Biochemist: The target comes from human Mucin-6 (MUC6), and its sequence is: GHCSLEGGSFVTTFDARPYRFHGTCTYILLQSPQLPEDGALMAVYDKSGVSHSETSLVAVVYLSRQDKIVISQDEVVTNNGEAKWLPYKTRNITVFRQTSTHLQMATSFGLELVVQLRPIFQAYVTVGPQFRGQTRGLCGNFNGDTTDDFTTSMGIAEGTASLFVDSWRAGNCPAALERETDPCS

The starting design is a minibinder of 119 residues: SEEEKIKEIREEVKKLIYESTKLLEEAKSAGDMNATRMLLNAISLLFEALKTGDPEKISEALLKLSLALIEVAEKRGDPEAVELLLEAQELLRKALKTGDPELIKEAIKLIKEAAELLG

Folding the sequences together gives this model.
Amino acid sequence: GHCSLEGGSFVTTFDARPYRFHGTCTYILLQSPQLPEDGALMAVYDKSGVSHSETSLVAVVYLSRQDKIVISQDEVVTNNGEAKWLPYKTRNITVFRQTSTHLQMATSFGLELVVQLRPIFQAYVTVGPQFRGQTRGLCGNFNGDTTDDFTTSMGIAEGTASLFVDSWRAGNCPAALERETDPCS
Amino acid sequence: SEEEKIKEIREEVKKLIYESTKLLEEAKSAGDMNATRMLLNAISLLFEALKTGDPEKISEALLKLSLALIEVAEKRGDPEAVELLLEAQELLRKALKTGDPELIKEAIKLIKEAAELLG
Repeated sequence: GHCSLEGGSFVTTFDARPYRFHGTCTYILLQSPQLPEDGALMAVYDKSGVSHSETSLVAVVYLSRQDKIVISQDEVVTNNGEAKWLPYKTRNITVFRQTSTHLQMATSFGLELVVQLRPIFQAYVTVGPQFRGQTRGLCGNFNGDTTDDFTTSMGIAEGTASLFVDSWRAGNCPAALERETDPCS
Repeated sequence: SEEEKIKEIREEVKKLIYESTKLLEEAKSAGDMNATRMLLNAISLLFEALKTGDPEKISEALLKLSLALIEVAEKRGDPEAVELLLEAQELLRKALKTGDPELIKEAIKLIKEAAELLG
């Protein structure tokens, strides 16, 4: 299964459903019982420096009971707040420079993350077949059916990306501007 | 009957989800990534368990919710909430072994009481 986070806040789910959103928050990309220690993969979005409504990916975070690995657009990798020289290795996770422009996080539990640092900060998530039907978050549910990929954190299948994405917020966000521009207002 | 007990448990779980969602929004507002992650997982599992009505899945999801609330309670320094949640977990483990739905109802009462202390 493949999920991509590309420029302009474009996402393609594990079931190949594309969508775009505008948000300045941390979001759950992927949670699954297949991730050890209650692990989750998260994405951090912020406004593009000159753009009025456009947002872009600024960091990817892997968070579990033991680790908080942050890969940010400033090319610094941290774990639990401490900067790490690459290659960096834990028992189950290795983070290394794949090329001059790409970093890779490889795991023993079937999750692989590739981060493009330049020219645009982008991320590509790959999961093994054991994850099929067992994922939640912005990357969808990986069940082969695109009609329910917009399932919210409360288990409701939505027809629009905005309500689905908002339900997966996982941080303190400047929501006032987003709410004022919400189509429902 | 056992069917009626399960229906009562499902209604109490719905009320507990509502209360837990308030704590989830507080964790989001505080920027508490650990509490947010754990509460989202537990609430999502509770919604999945409600779709089936399976008391085993309900008990397992309630164990996850109790663990998430312990994280919140410990961060706030609320040992009374922690004690209630540990007792709820013991009841849920016993419910899983015996199949007794009354133990699930008792655990839900304790979890609700802890959530009120934390809200």

Where do they meet?

Structural biologist: Every structure and outcome here is computed, with none measured in an experiment. The target's site combines strand residues Ile28, Ala40, Met42 and Leu63 with loop residues including Asp38, Arg136, Met154 and Ala170. The binder's second helix supplies most of the contacts, flanked by its first and third.

Biochemist: The first trial pairs Arg37His with Lys51Glu. Do these swaps make the binder less effective?

Structural biologist: Yes, it is predicted to be far less effective, so the starting design stays. Both positions lie on the second helix. The binder's Arg37 rests against the target's Ala40, Met42, Leu63 and Ser64, and hydrogen-bonds with Gln31 and the backbone of Asp38. The binder's Lys51 only grazes the target's Gly155. After the swaps, the binder cannot be placed reliably. Losing arginine's long reach is a plausible cause, but neither swap is tested alone.

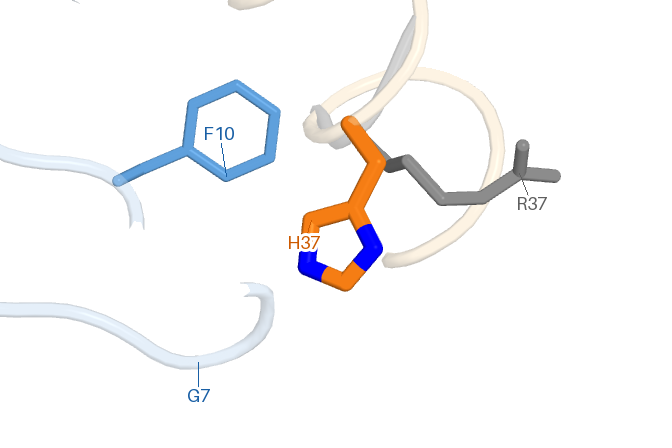
Arg37His, with the old binder laid onto the new pose, showing the old side chain in gray, the new one in orange, and the target's Gly7 and Phe10 in blue. The close-ups each come from a single predicted structure, whose polar contacts are dashed; the discussion ignores those that don't recur across predictions.

Biochemist: What consequence do Thr21Val and Phe47Ala have for binding?

Structural biologist: Predicted binding becomes stronger, and both are carried forward. Binder positions 21, on the first helix, and 47, on the second, touch the target's Met154 before and after. The binder's Ile17 now meets that methionine too, while its Ile43 loses contact. Removing a hydroxyl and a bulky ring may give the methionine a better-fitting nonpolar seat, though the credit belongs to the pair.

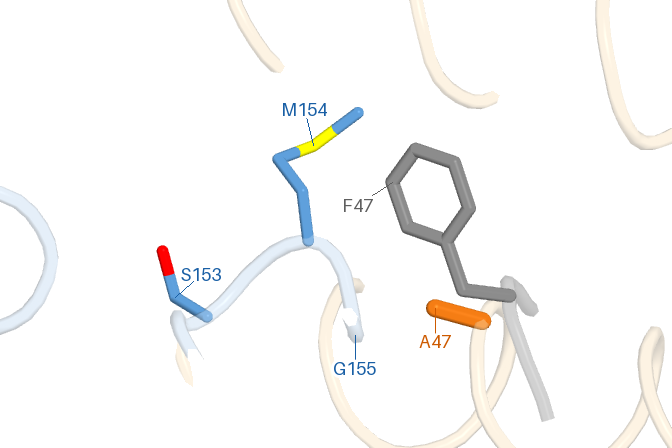
Phe47Ala beside the target's Ser153, Met154 and Gly155.

Biochemist: Does Thr36Val cost us anything in binding?

Structural biologist: Yes, the predicted loss is large, and threonine stays. The binder's Thr36, on the second helix, lies against the target's Ala170, whereas the valine variant has no dependable docking arrangement. Valine is nearly the same shape, with a methyl replacing the hydroxyl, and the contacts don't explain so large an effect.

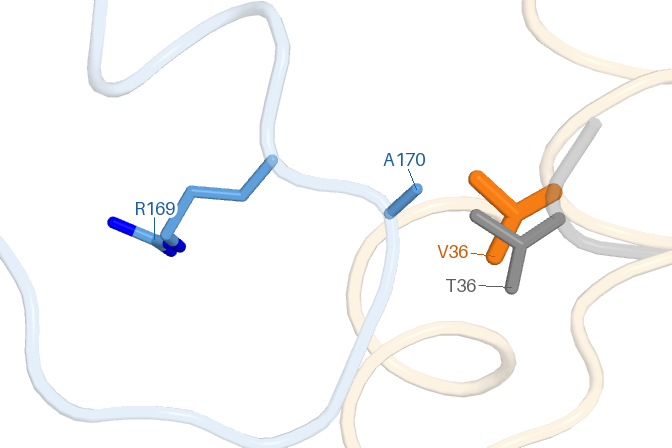
Thr36Val with the target's Arg169 and Ala170.

Biochemist: Is it fair to say that Asn41Trp outperforms the best design so far?

Structural biologist: No, the prediction is that it probably underperforms, so it is set aside. Midway along the second helix, the binder's Asn41 touches the target's Gln31 and hydrogen-bonds to Arg136. Tryptophan spreads across the target's Gln31, Ser32, Pro33 and Arg136 but gives up that bond. The added surface may not repay the lost polar pairing.

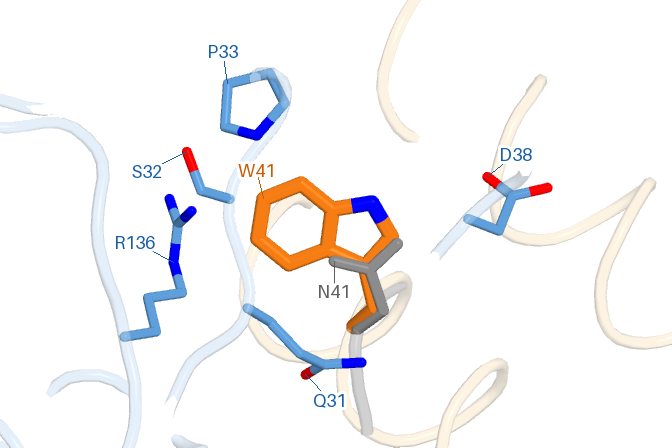
Asn41Trp among the target's Gln31, Ser32, Pro33, Asp38 and Arg136.

Biochemist: Does Leu45Gln make the binder less effective?

Structural biologist: Yes, modelled binding is much weaker, and leucine is retained. From the second helix, the binder's Leu45 leans on the target's Arg136, which glutamine scarcely reaches. The binder's Ser44 also loses its hydrogen bond to that arginine, and the first helix loses its bonds to the target's Asn172. Arginine has a hydrocarbon stem beneath its charged tip, so a nonpolar neighbor may help hold it in place.

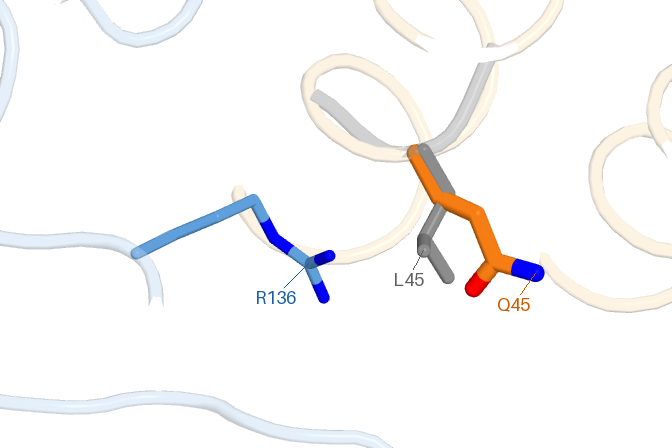
Leu45Gln next to the target's Arg136.

Biochemist: What does Thr36Ile do to binding?

Structural biologist: Binding is predicted to strengthen, making this the best design so far. Isoleucine contacts the target's Ala170, just as threonine does. Its extra carbon may fill the space there more snugly. Since valine fares so poorly, however, simply being nonpolar cannot be the explanation.

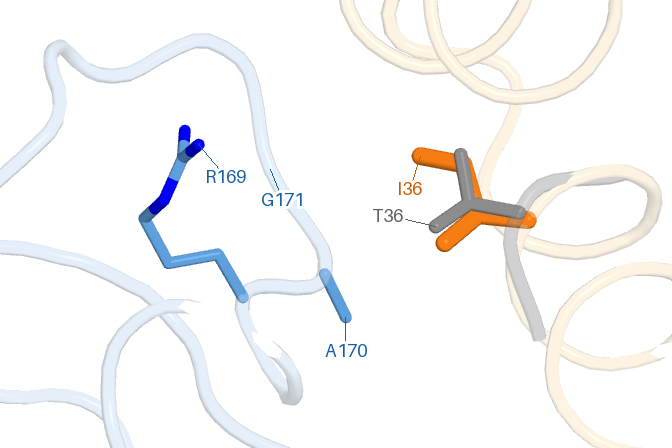
Thr36Ile beside the target's Arg169, Ala170 and Gly171.

Biochemist: Is there any cost to combining Asn34Met with Ile36Asn?

Structural biologist: Yes, a great deal of predicted binding is lost, and neither is kept. Beforehand, the binder's Asn34, early in the second helix, brushes the target's Leu63 and Ser64, while the binder's Ile36 covers the target's Ala170. Afterward, no trustworthy complex emerges. A polar amide may suit that alanine poorly, but the methionine could also contribute.

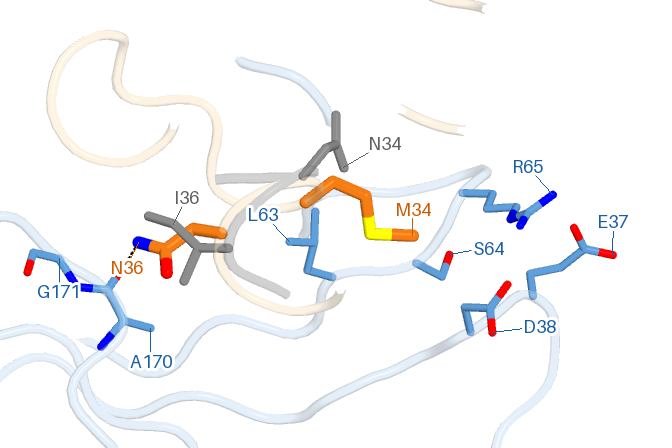
Asn34Met and Ile36Asn, with target residues including Leu63, Ser64, Ala170 and Gly171.

Biochemist: Would you say Ser44Val outperforms the best design so far?

Structural biologist: No, it falls far short in the predictions, so serine stays. The binder's Ser44, on the second helix, hydrogen-bonds to the target's Arg136 and nestles against Ser153 and Trp168. Valine touches only the arginine and has no hydroxyl to offer it. This spot appears to suit a small side chain that can accept a hydrogen bond.

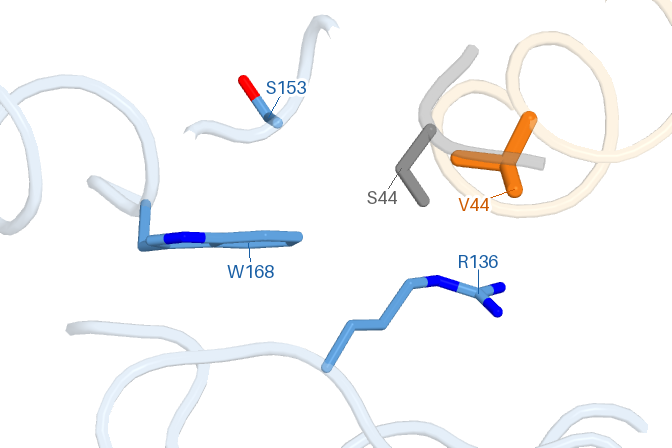
Ser44Val with the target's Arg136, Ser153 and Trp168.

Biochemist: Does Ala47Leu leave the binder less effective?

Structural biologist: Yes, computed binding is weaker, and alanine remains. Either side chain touches the target's Met154, but with leucine, contacts shift elsewhere: the binder's Arg37 leaves the target's Met42, and the binder's Asn41 no longer lies against the target's Gln31. Extra bulk may nudge the helix, which would also fit the earlier gain from the pair that removes phenylalanine here.

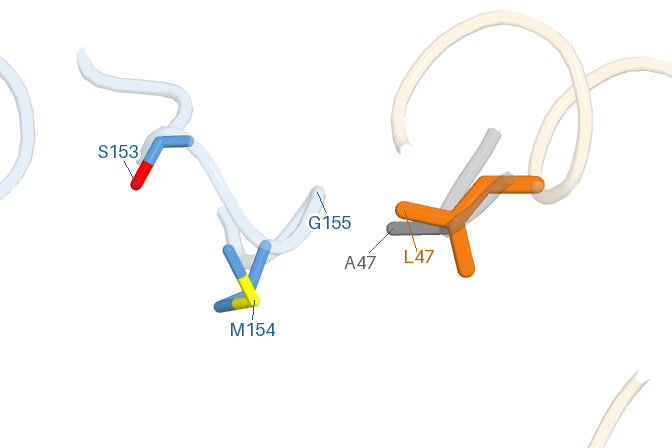
Ala47Leu near the target's Ser153, Met154 and Gly155.

Biochemist: What follows for binding from Asn34Met together with Leu40Thr?

Structural biologist: It is expected to become far weaker, so both are dropped. The binder's Leu40, on the second helix, sits against the target's Ile28 and Ala170, while the binder's Asn34 only skims the surface. With both swaps, the binder's placement becomes uncertain. Shorter, more polar threonine may cover that hydrophobic patch poorly. Still, Asn34Met appears in both pairs that lose their placement at this position and is never tried alone, so I can't apportion the blame.

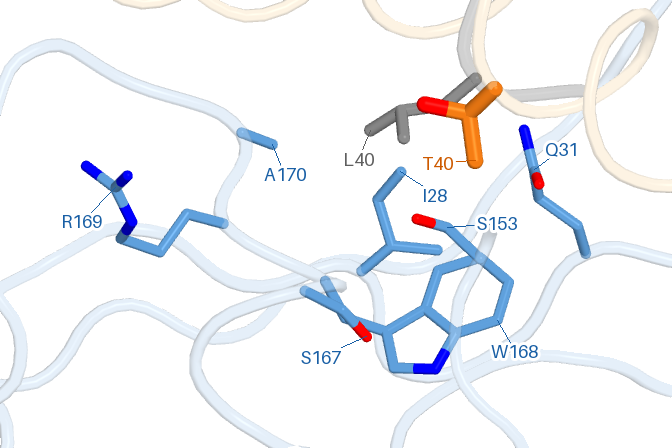
Leu40Thr amid target residues including Ile28, Gln31, Trp168 and Ala170.

Biochemist: Do Met33Leu and Asn34Gln cost us any binding?

Structural biologist: No, they gain predicted binding, and both join the best design so far. Early in the second helix, the binder's Met33 contacts the target's Met42, whereas leucine meets both Met42 and Leu63. The binder's Gln34, one carbon longer than asparagine, turns a glancing touch into packing against the target's Leu63 and a hydrogen bond to the backbone of Ser64. Both changes look useful, but their contributions aren't separated.

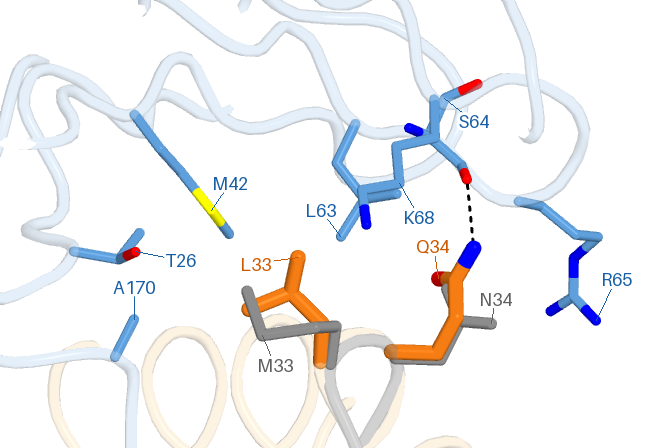
Met33Leu and Asn34Gln, with target residues including Thr26, Met42, Leu63 and Ser64.

Biochemist: Can we say that Leu33Gln outperforms that design?

Structural biologist: No, it is predicted to underperform by a wide margin, and leucine stays. The binder's Leu33 lies on the target's Met42 and Leu63, while glutamine leaves no convincing bound arrangement. The likely difficulty is burying an amide against greasy side chains that cannot replace its hydrogen bonds with water.

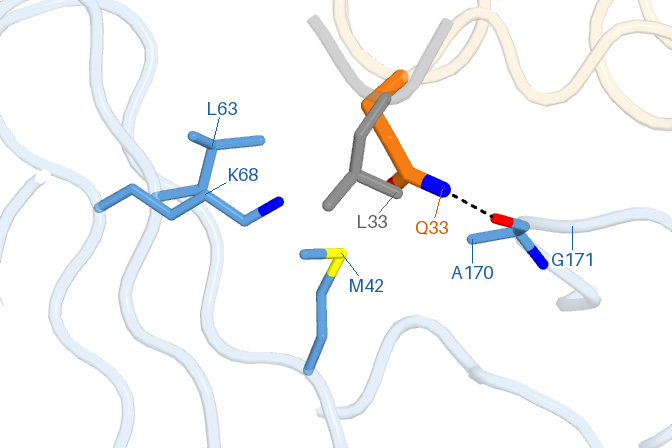
Leu33Gln with the target's Met42, Leu63, Lys68, Ala170 and Gly171.

Biochemist: Does Ile36Thr render the binder less effective?

Structural biologist: Yes, far less effective by prediction, so isoleucine is kept. Threonine still touches the target's Ala170, but the binder's Leu33 comes away from the target's Met42 and Leu63. This suggests that isoleucine helps seat the neighboring turn of the helix as well as making its own contact.

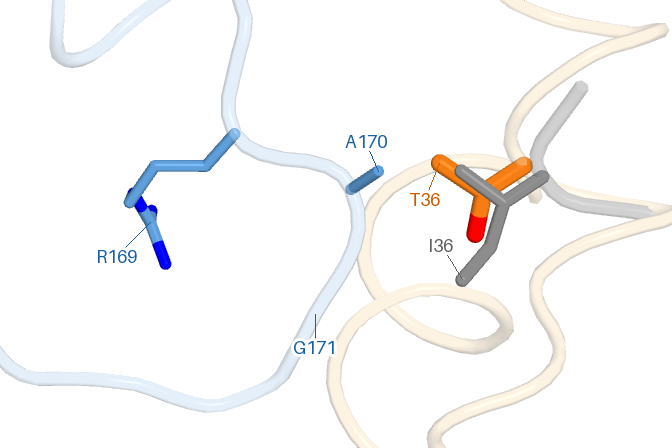
Ile36Thr alongside the target's Arg169, Ala170 and Gly171.

Biochemist: What consequence does Asn41Asp have?

Structural biologist: Modelled binding becomes much weaker, and asparagine stays. The hydrogen bond to the target's Arg136 becomes a salt bridge, but the new negative charge also sits close to the target's Asp38. Farther off, the binder's Ile17 loses the target's Met154, and the binder's Leu33 loses the target's Met42 and Leu63. Repulsion may outweigh the salt bridge. As with tryptophan, an attractive new contact seems a poor trade for the compact, neutral amide.

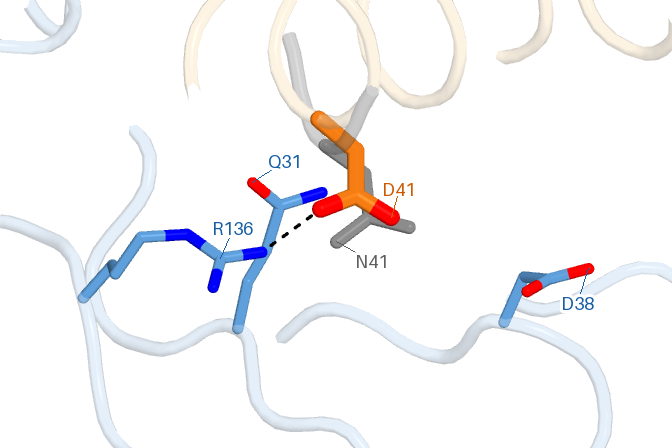
Asn41Asp with the target's Gln31, Asp38 and Arg136.

Biochemist: Which design comes out best overall?

Structural biologist: The one carrying Thr21Val, Met33Leu, Asn34Gln, Thr36Ile and Phe47Ala. It is predicted to bind far better than the start, and its interface is modelled with confidence. Its sequence is: SEEEKIKEIREEVKKLIYESVKLLEEAKSAGDLQAIRMLLNAISLLAEALKTGDPEKISEALLKLSLALIEVAEKRGDPEAVELLLEAQELLRKALKTGDPELIKEAIKLIKEAAELLG

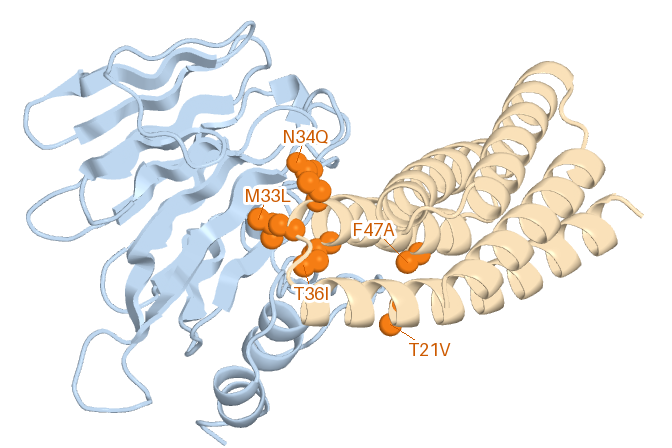
The whole final complex, with the target in pale blue, the binder in pale orange, and side chains that differ from the start as orange spheres.

Biochemist: So what does this target want from a binder?

Structural biologist: The predictions favor a helix with well-fitted nonpolar side chains: Leu33 against the target's Met42 and Leu63, Ile36 against its Ala170, and Leu40 against its Ile28. Around the target's Arg136, they favor the binder's neutral Asn41 and small Ser44 for hydrogen bonds, with Leu45 for packing. The target's Met154 is best accommodated by a small Ala47 on the binder, alongside Ile17 and Val21. The binder's long, polar Gln34 and Arg37 reach the target's backbone. Support for binder positions 21, 34, 37 and 40 comes from paired swaps, and for 17 from contacts alone, so it is less certain.

On the binder, the predictions discourage glutamine at 33 or 45, valine or threonine at 36, valine at 44, extra bulk at 47, and a negative charge or, probably, a large ring at 41.